Scientist: The target is ferredoxin III from Pseudomonadota: MQTQTRDGRAWTPDYLLAIDARVCIGCGRCYKVCGRGVMTLMGVTDEDELVDPDEDDIERKVMALVDAGACIGCGACARVCPTNCQRHGAA

The starting antibody Fv, with heavy (H:) and light (L:) chains each numbered sequentially, is: VH: EVQLVESGGGLVQPGGSLRLSCAASGFTLSYNVIHWVRQAPGKGLEWVAYINPYSGNTDYADSVKGRFTISADTSKNTAYLQMNSLRAEDTAVYYCARLHPLAIRTNLGAFGYWGQGTLVTVSS VL: DIQMTQSPSSLSASVGDRVTITCRASQDIDYYLAWYQQKPGKAPKLLIYSADYLKSGVPSRFSGSGSGTDFTLTISSLQPEDFATYYCQQYISLPLTFGQGTKVEIK

Colleague: All the structures and binding outcomes here are computed, and none is measured.

Scientist: What does H:Y113L do?

Colleague: Predicted affinity falls. In CDR-H3, H:Y113 lies against the target's E49 and hydrogen-bonds to it. Leucine cannot make that bond, which may explain the loss, though the variant has no reliable modelled pose.

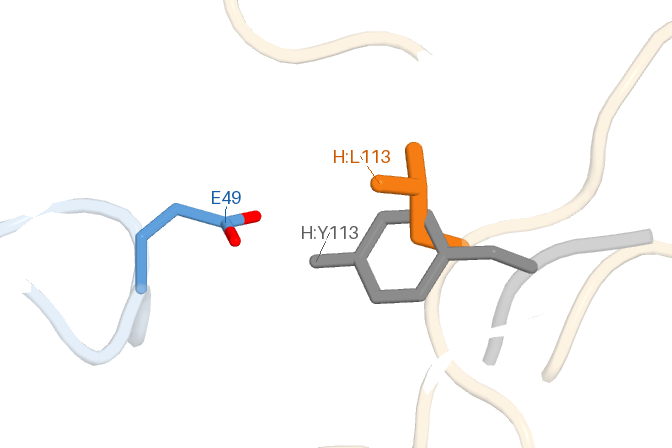
H:Y113L is shown with target E49, with the old side chain gray, the new one orange and the target residue blue. Each close-up shows one of several predicted models, with close polar atoms joined by dashes; a bond that most other predictions lack is treated as absent in the text.

Scientist: Back on the starting design, what about H:L102R?

Colleague: It ranks lower. This CDR-H3 leucine rests against the target's D48. Arginine might seem a natural partner for aspartate, but no dependable pose emerges, so a poor fit for the longer side chain is only a guess.

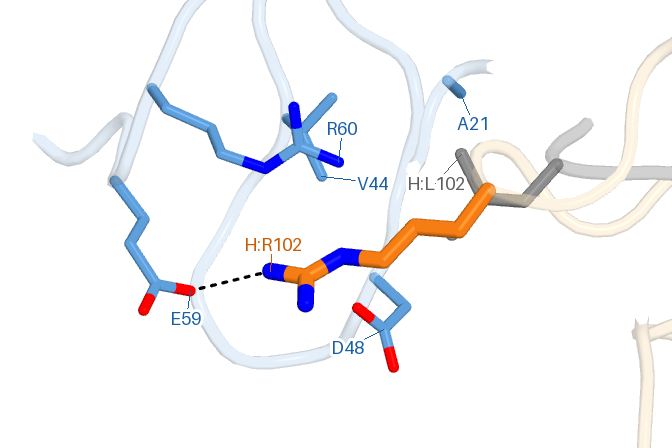
H:L102R is shown with target A21, V44, D48, E59 and R60.

Scientist: And H:Y54K, in CDR-H2?

Colleague: That variant is predicted to bind better and becomes the running best. Tyrosine only leans on the target's D67, whereas lysine forms a salt bridge with it, so charge pairing probably helps. Elsewhere, H:H100 gains a hydrogen bond to target D48, and H:R105 settles against target L17 and A18.

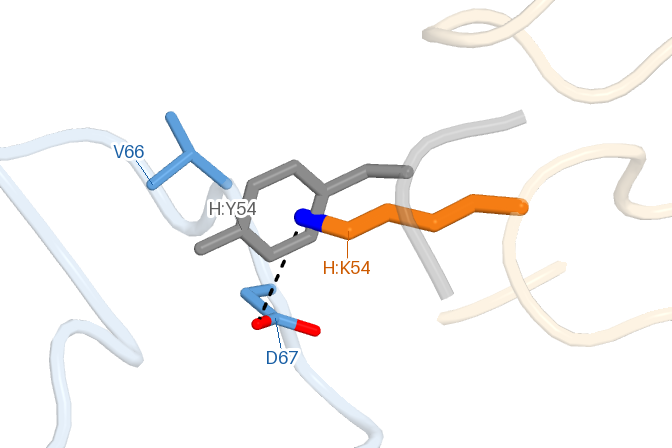
H:Y54K is shown with target V66 and D67.

Scientist: Keeping that lysine, how does H:H100R fare?

Colleague: Predicted affinity is far lower. The CDR-H3 histidine both touches and hydrogen-bonds to the target's D48. With arginine, the complex cannot be placed confidently, suggesting that the compact ring suits this spot better than a long, charged side chain.

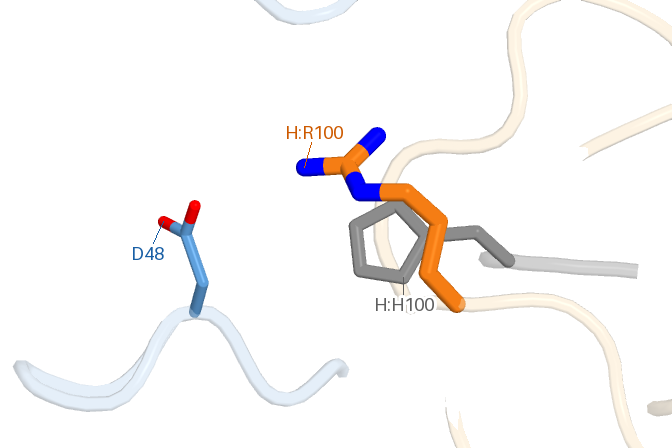
H:H100R is shown with target D48.

Scientist: What about H:L102I together with L:S56N?

Colleague: The pair ranks far lower. In the running best, H:L102 contacts target A21, V44 and D48, and isoleucine trades V44 for L50. In CDR-L2, asparagine keeps serine's hydrogen bond to the target's D46 backbone, but loses the contact with E47 and the backbone hydrogen bond to D48. L:Y53 also loses its hydrogen bond to target R60. Either substitution could be responsible.

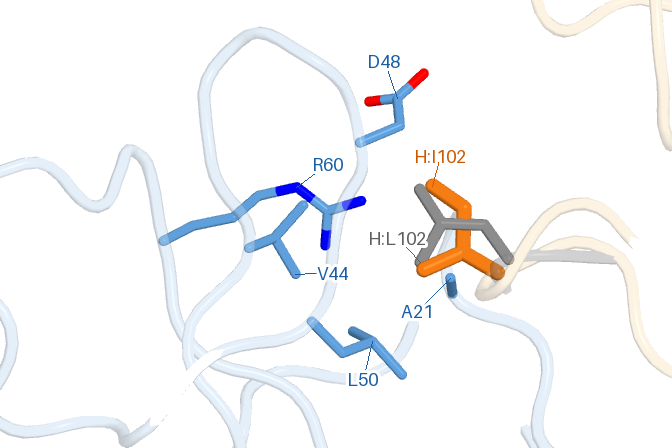
H:L102I is shown with target A21, V44, D48, L50 and R60.

Scientist: And L:Y31R with L:S56L?

Colleague: That is computed to be strongly unfavorable. In CDR-L1, L:Y31 hydrogen-bonds to target D20 and lies against D20 and R87, while L:S56 engages target D46 through D48. Both patches may be disturbed, but without a trustworthy pose the new contacts are unknown.

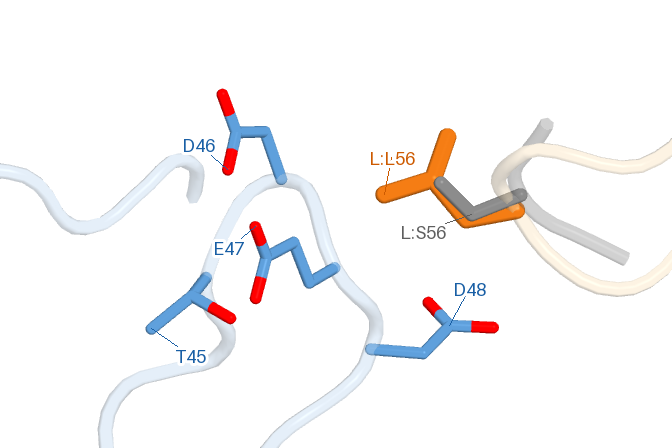
L:S56L is shown with target T45, D46, E47 and D48.

Scientist: How do L:D30N and L:Y32D, both in CDR-L1, turn out?

Colleague: The variant is predicted to bind worse. The salt bridge to target R87 moves from L:D30 to L:D32, leaving L:N30 only grazing R87, and the tyrosine's contact with target A18 disappears. H:R105 leaves target L17 and A18 and sits near R87, where like charges may repel. H:H100 also loses its hydrogen bond to target D48.

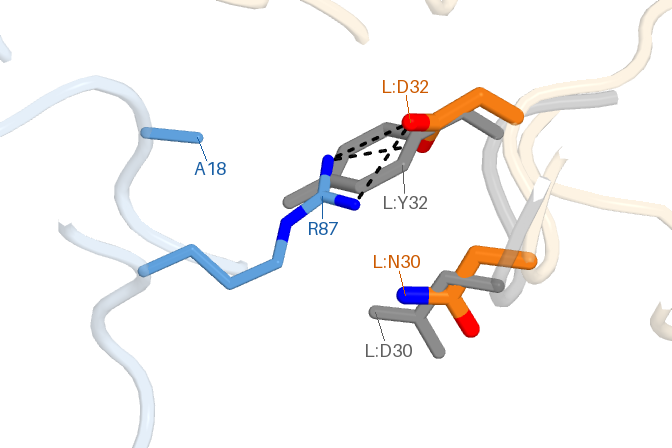
L:Y32D and L:D30N are shown with target A18 and R87.

Scientist: What happens with H:R98I and H:P101H in CDR-H3?

Colleague: Predicted affinity falls sharply. H:R98 forms a salt bridge with target E49, and H:P101 sits against target E49 and L50. The variant's pose is uncertain, but removing the charge and replacing the rigid proline could each be costly.

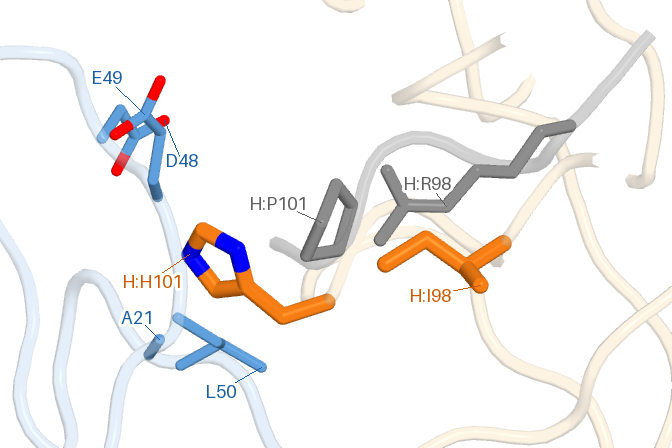
H:P101H and H:R98I are shown with target A21, D48, E49 and L50.

Scientist: What about H:T106V with L:Y32F?

Colleague: This ranks far higher and becomes the running best. In CDR-H3, valine keeps the backbone-to-backbone hydrogen bond with target L17, giving up threonine's side-chain bond to that backbone for packing against target L17 and A68. L:F32 retains the contact with target A18 and adds R87. Nonpolar side chains plausibly suit this leucine and alanine surface, although neither substitution can be credited alone.

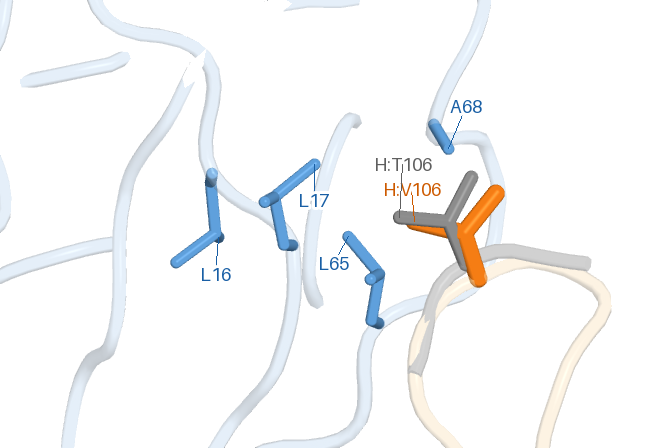
H:T106V is shown with target L16, L17, L65 and A68.

Scientist: From there, what do H:S55D and L:D52K do?

Colleague: Predicted affinity rises, and both join the running best. Neither residue at H:55, in CDR-H2, makes steady target contact. In CDR-L2, L:D52 has a salt bridge to target R22, whereas lysine finds no lasting partner. Meanwhile, framework L:Y49 gains a hydrogen bond to R22, and L:Y53 gains packing and a hydrogen bond with target D20. L:Y31 stops packing against those two target residues, and H:H100 loses its bond to target D48. The benefit may be indirect, but these mixed changes don't clearly explain it.

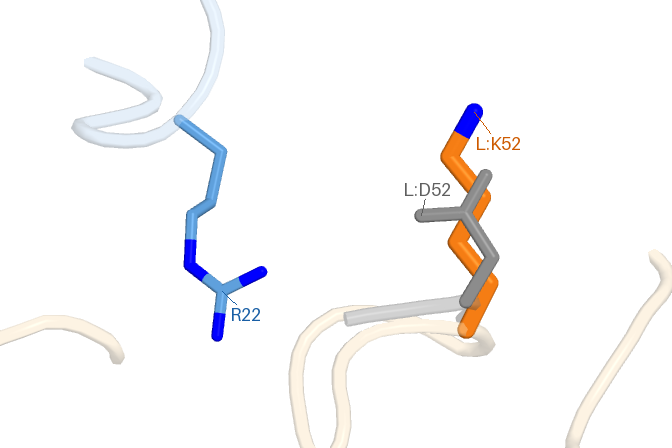
L:D52K is shown with target R22.

Scientist: And H:V106F with L:Y31F?

Colleague: That variant is predicted to bind much worse. H:F106 keeps the backbone bond to target L17 and the contact with A68, but no longer packs against L17. At L:31, either ring touches target R87. Phenylalanine may be too bulky at H:106, though the missing hydroxyl at L:31 could also matter.

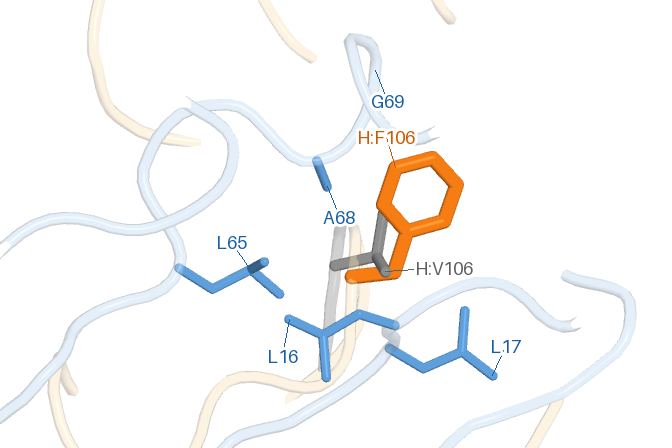
H:V106F is shown with target L16, L17, L65, A68 and G69.

Scientist: How about H:I104Q and H:L108T in CDR-H3?

Colleague: Predicted affinity is about unchanged, so the running best stays. Isoleucine and glutamine at H:104 both merely brush target L17 and A18, and neither residue at H:108 holds a target contact. L:S56 loses its backbone hydrogen bond to target D48 without evident cost.

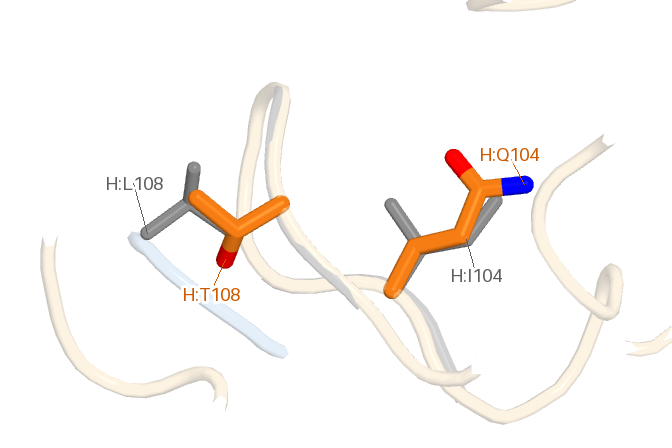
H:I104Q and H:L108T are shown, with no target residue close enough to draw.

Scientist: What comes of H:R105K with L:S56K?

Colleague: It ranks about level and isn't carried forward. In CDR-H3, lysine preserves arginine's packing against target L17 and A18. L:K56 keeps the bond to the target's D46 backbone, and exchanges serine's other contacts for packing against target D46 and D48 and salt bridges to D48 and E59. L:Y49 gains packing against target R22, while L:Y53 lets go of D20. The gains and losses may cancel.

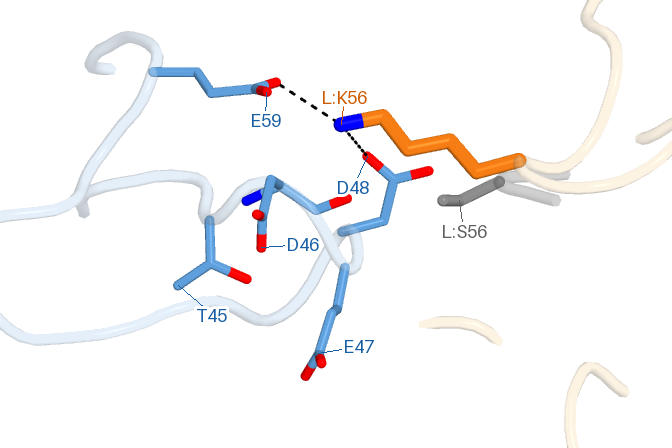
L:S56K is shown with target T45, D46, E47, D48 and E59.

Scientist: And H:I104Q alone?

Colleague: It is computed to be roughly neutral, leaving the running best in place. Glutamine skims target L17 and A18 as isoleucine does, and L:S56 again loses its backbone bond to target D48. Such light contact probably explains why either side chain is tolerated.

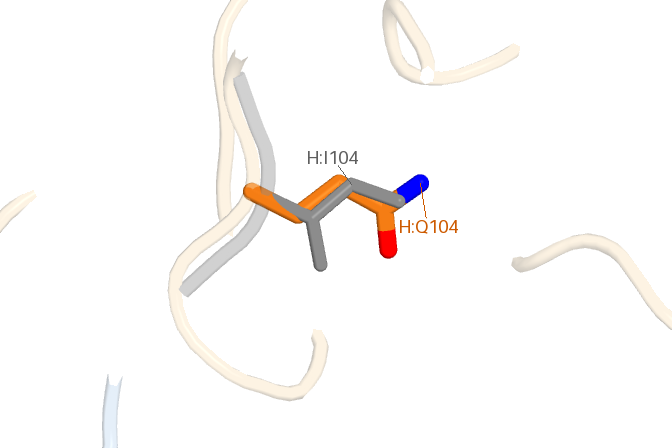
H:I104Q is shown, with no target residue near enough to draw.

Scientist: What about L:Y31F with L:Y53F?

Colleague: Predicted affinity is lower. L:F31 still touches target R87. In CDR-L2, L:F53 stays against target R22 but loses the tyrosine's hydrogen bond and packing with D20, while L:Y49 gains packing against R22. The lost D20 interaction is a plausible cause, although the substitutions aren't separated.

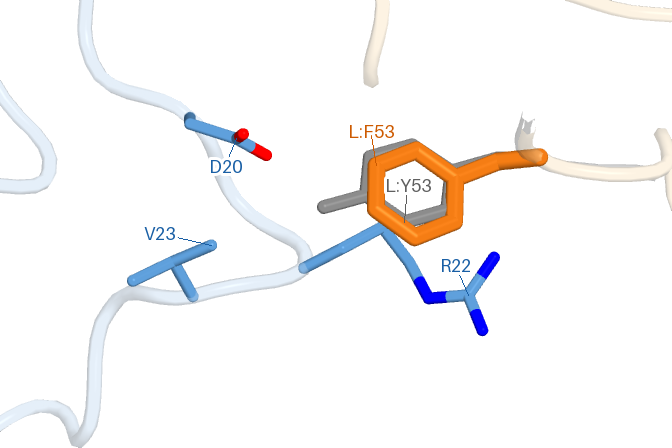
L:Y53F is shown with target D20, R22 and V23.

Scientist: Which design is best overall?

Colleague: The one carrying H:Y54K, H:S55D, H:T106V, L:Y32F and L:D52K. It ranks far higher than the start and has a confidently predicted interface: VH: EVQLVESGGGLVQPGGSLRLSCAASGFTLSYNVIHWVRQAPGKGLEWVAYINPKDGNTDYADSVKGRFTISADTSKNTAYLQMNSLRAEDTAVYYCARLHPLAIRVNLGAFGYWGQGTLVTVSS VL: DIQMTQSPSSLSASVGDRVTITCRASQDIDYFLAWYQQKPGKAPKLLIYSAKYLKSGVPSRFSGSGSGTDFTLTISSLQPEDFATYYCQQYISLPLTFGQGTKVEIK

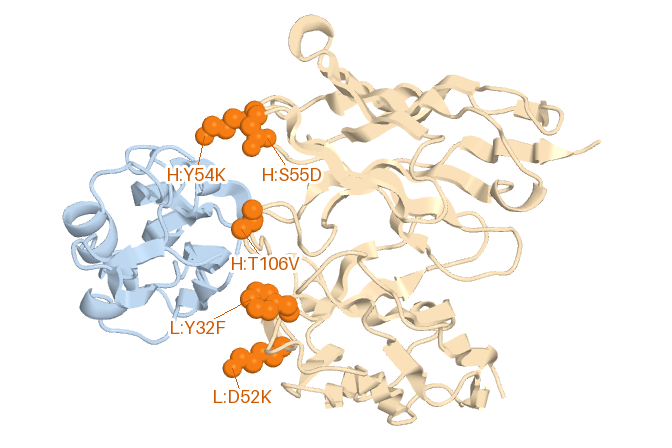
The final complex is shown with the target pale blue, the binder pale orange and side chains that differ from the start as orange spheres.

Scientist: So what does this target want from a binder?

Colleague: The predictions favor well-placed opposite charges: H:K54 at target D67, H:R98 at target E49 and L:D30 at target R87. They also favor nonpolar packing, with compact H:V106 against target L17 and A68 while bonding to the L17 backbone, L:F32 against target A18 and R87, and H:L102 against target A21, V44, D48 and L50.

Along the target's D46 to L50 stretch, the favored design retains the rings of H:H100 and H:P101 and hydrogen bonds from H:Y113 and L:S56. The tyrosines L:Y49 and L:Y53 supply hydrogen bonds to target R22 and D20, respectively. H:104 and H:108 appear more forgiving.

The predictions argue against arginine at H:100 or H:102, despite the acidic surface nearby, and against leucine at H:113. Paired substitutions also caution, less directly, against a bulky ring at H:106, isoleucine at H:102, shifting the acid from L:30 to L:32, and removing the H:R98 charge or the L:Y53 hydroxyl.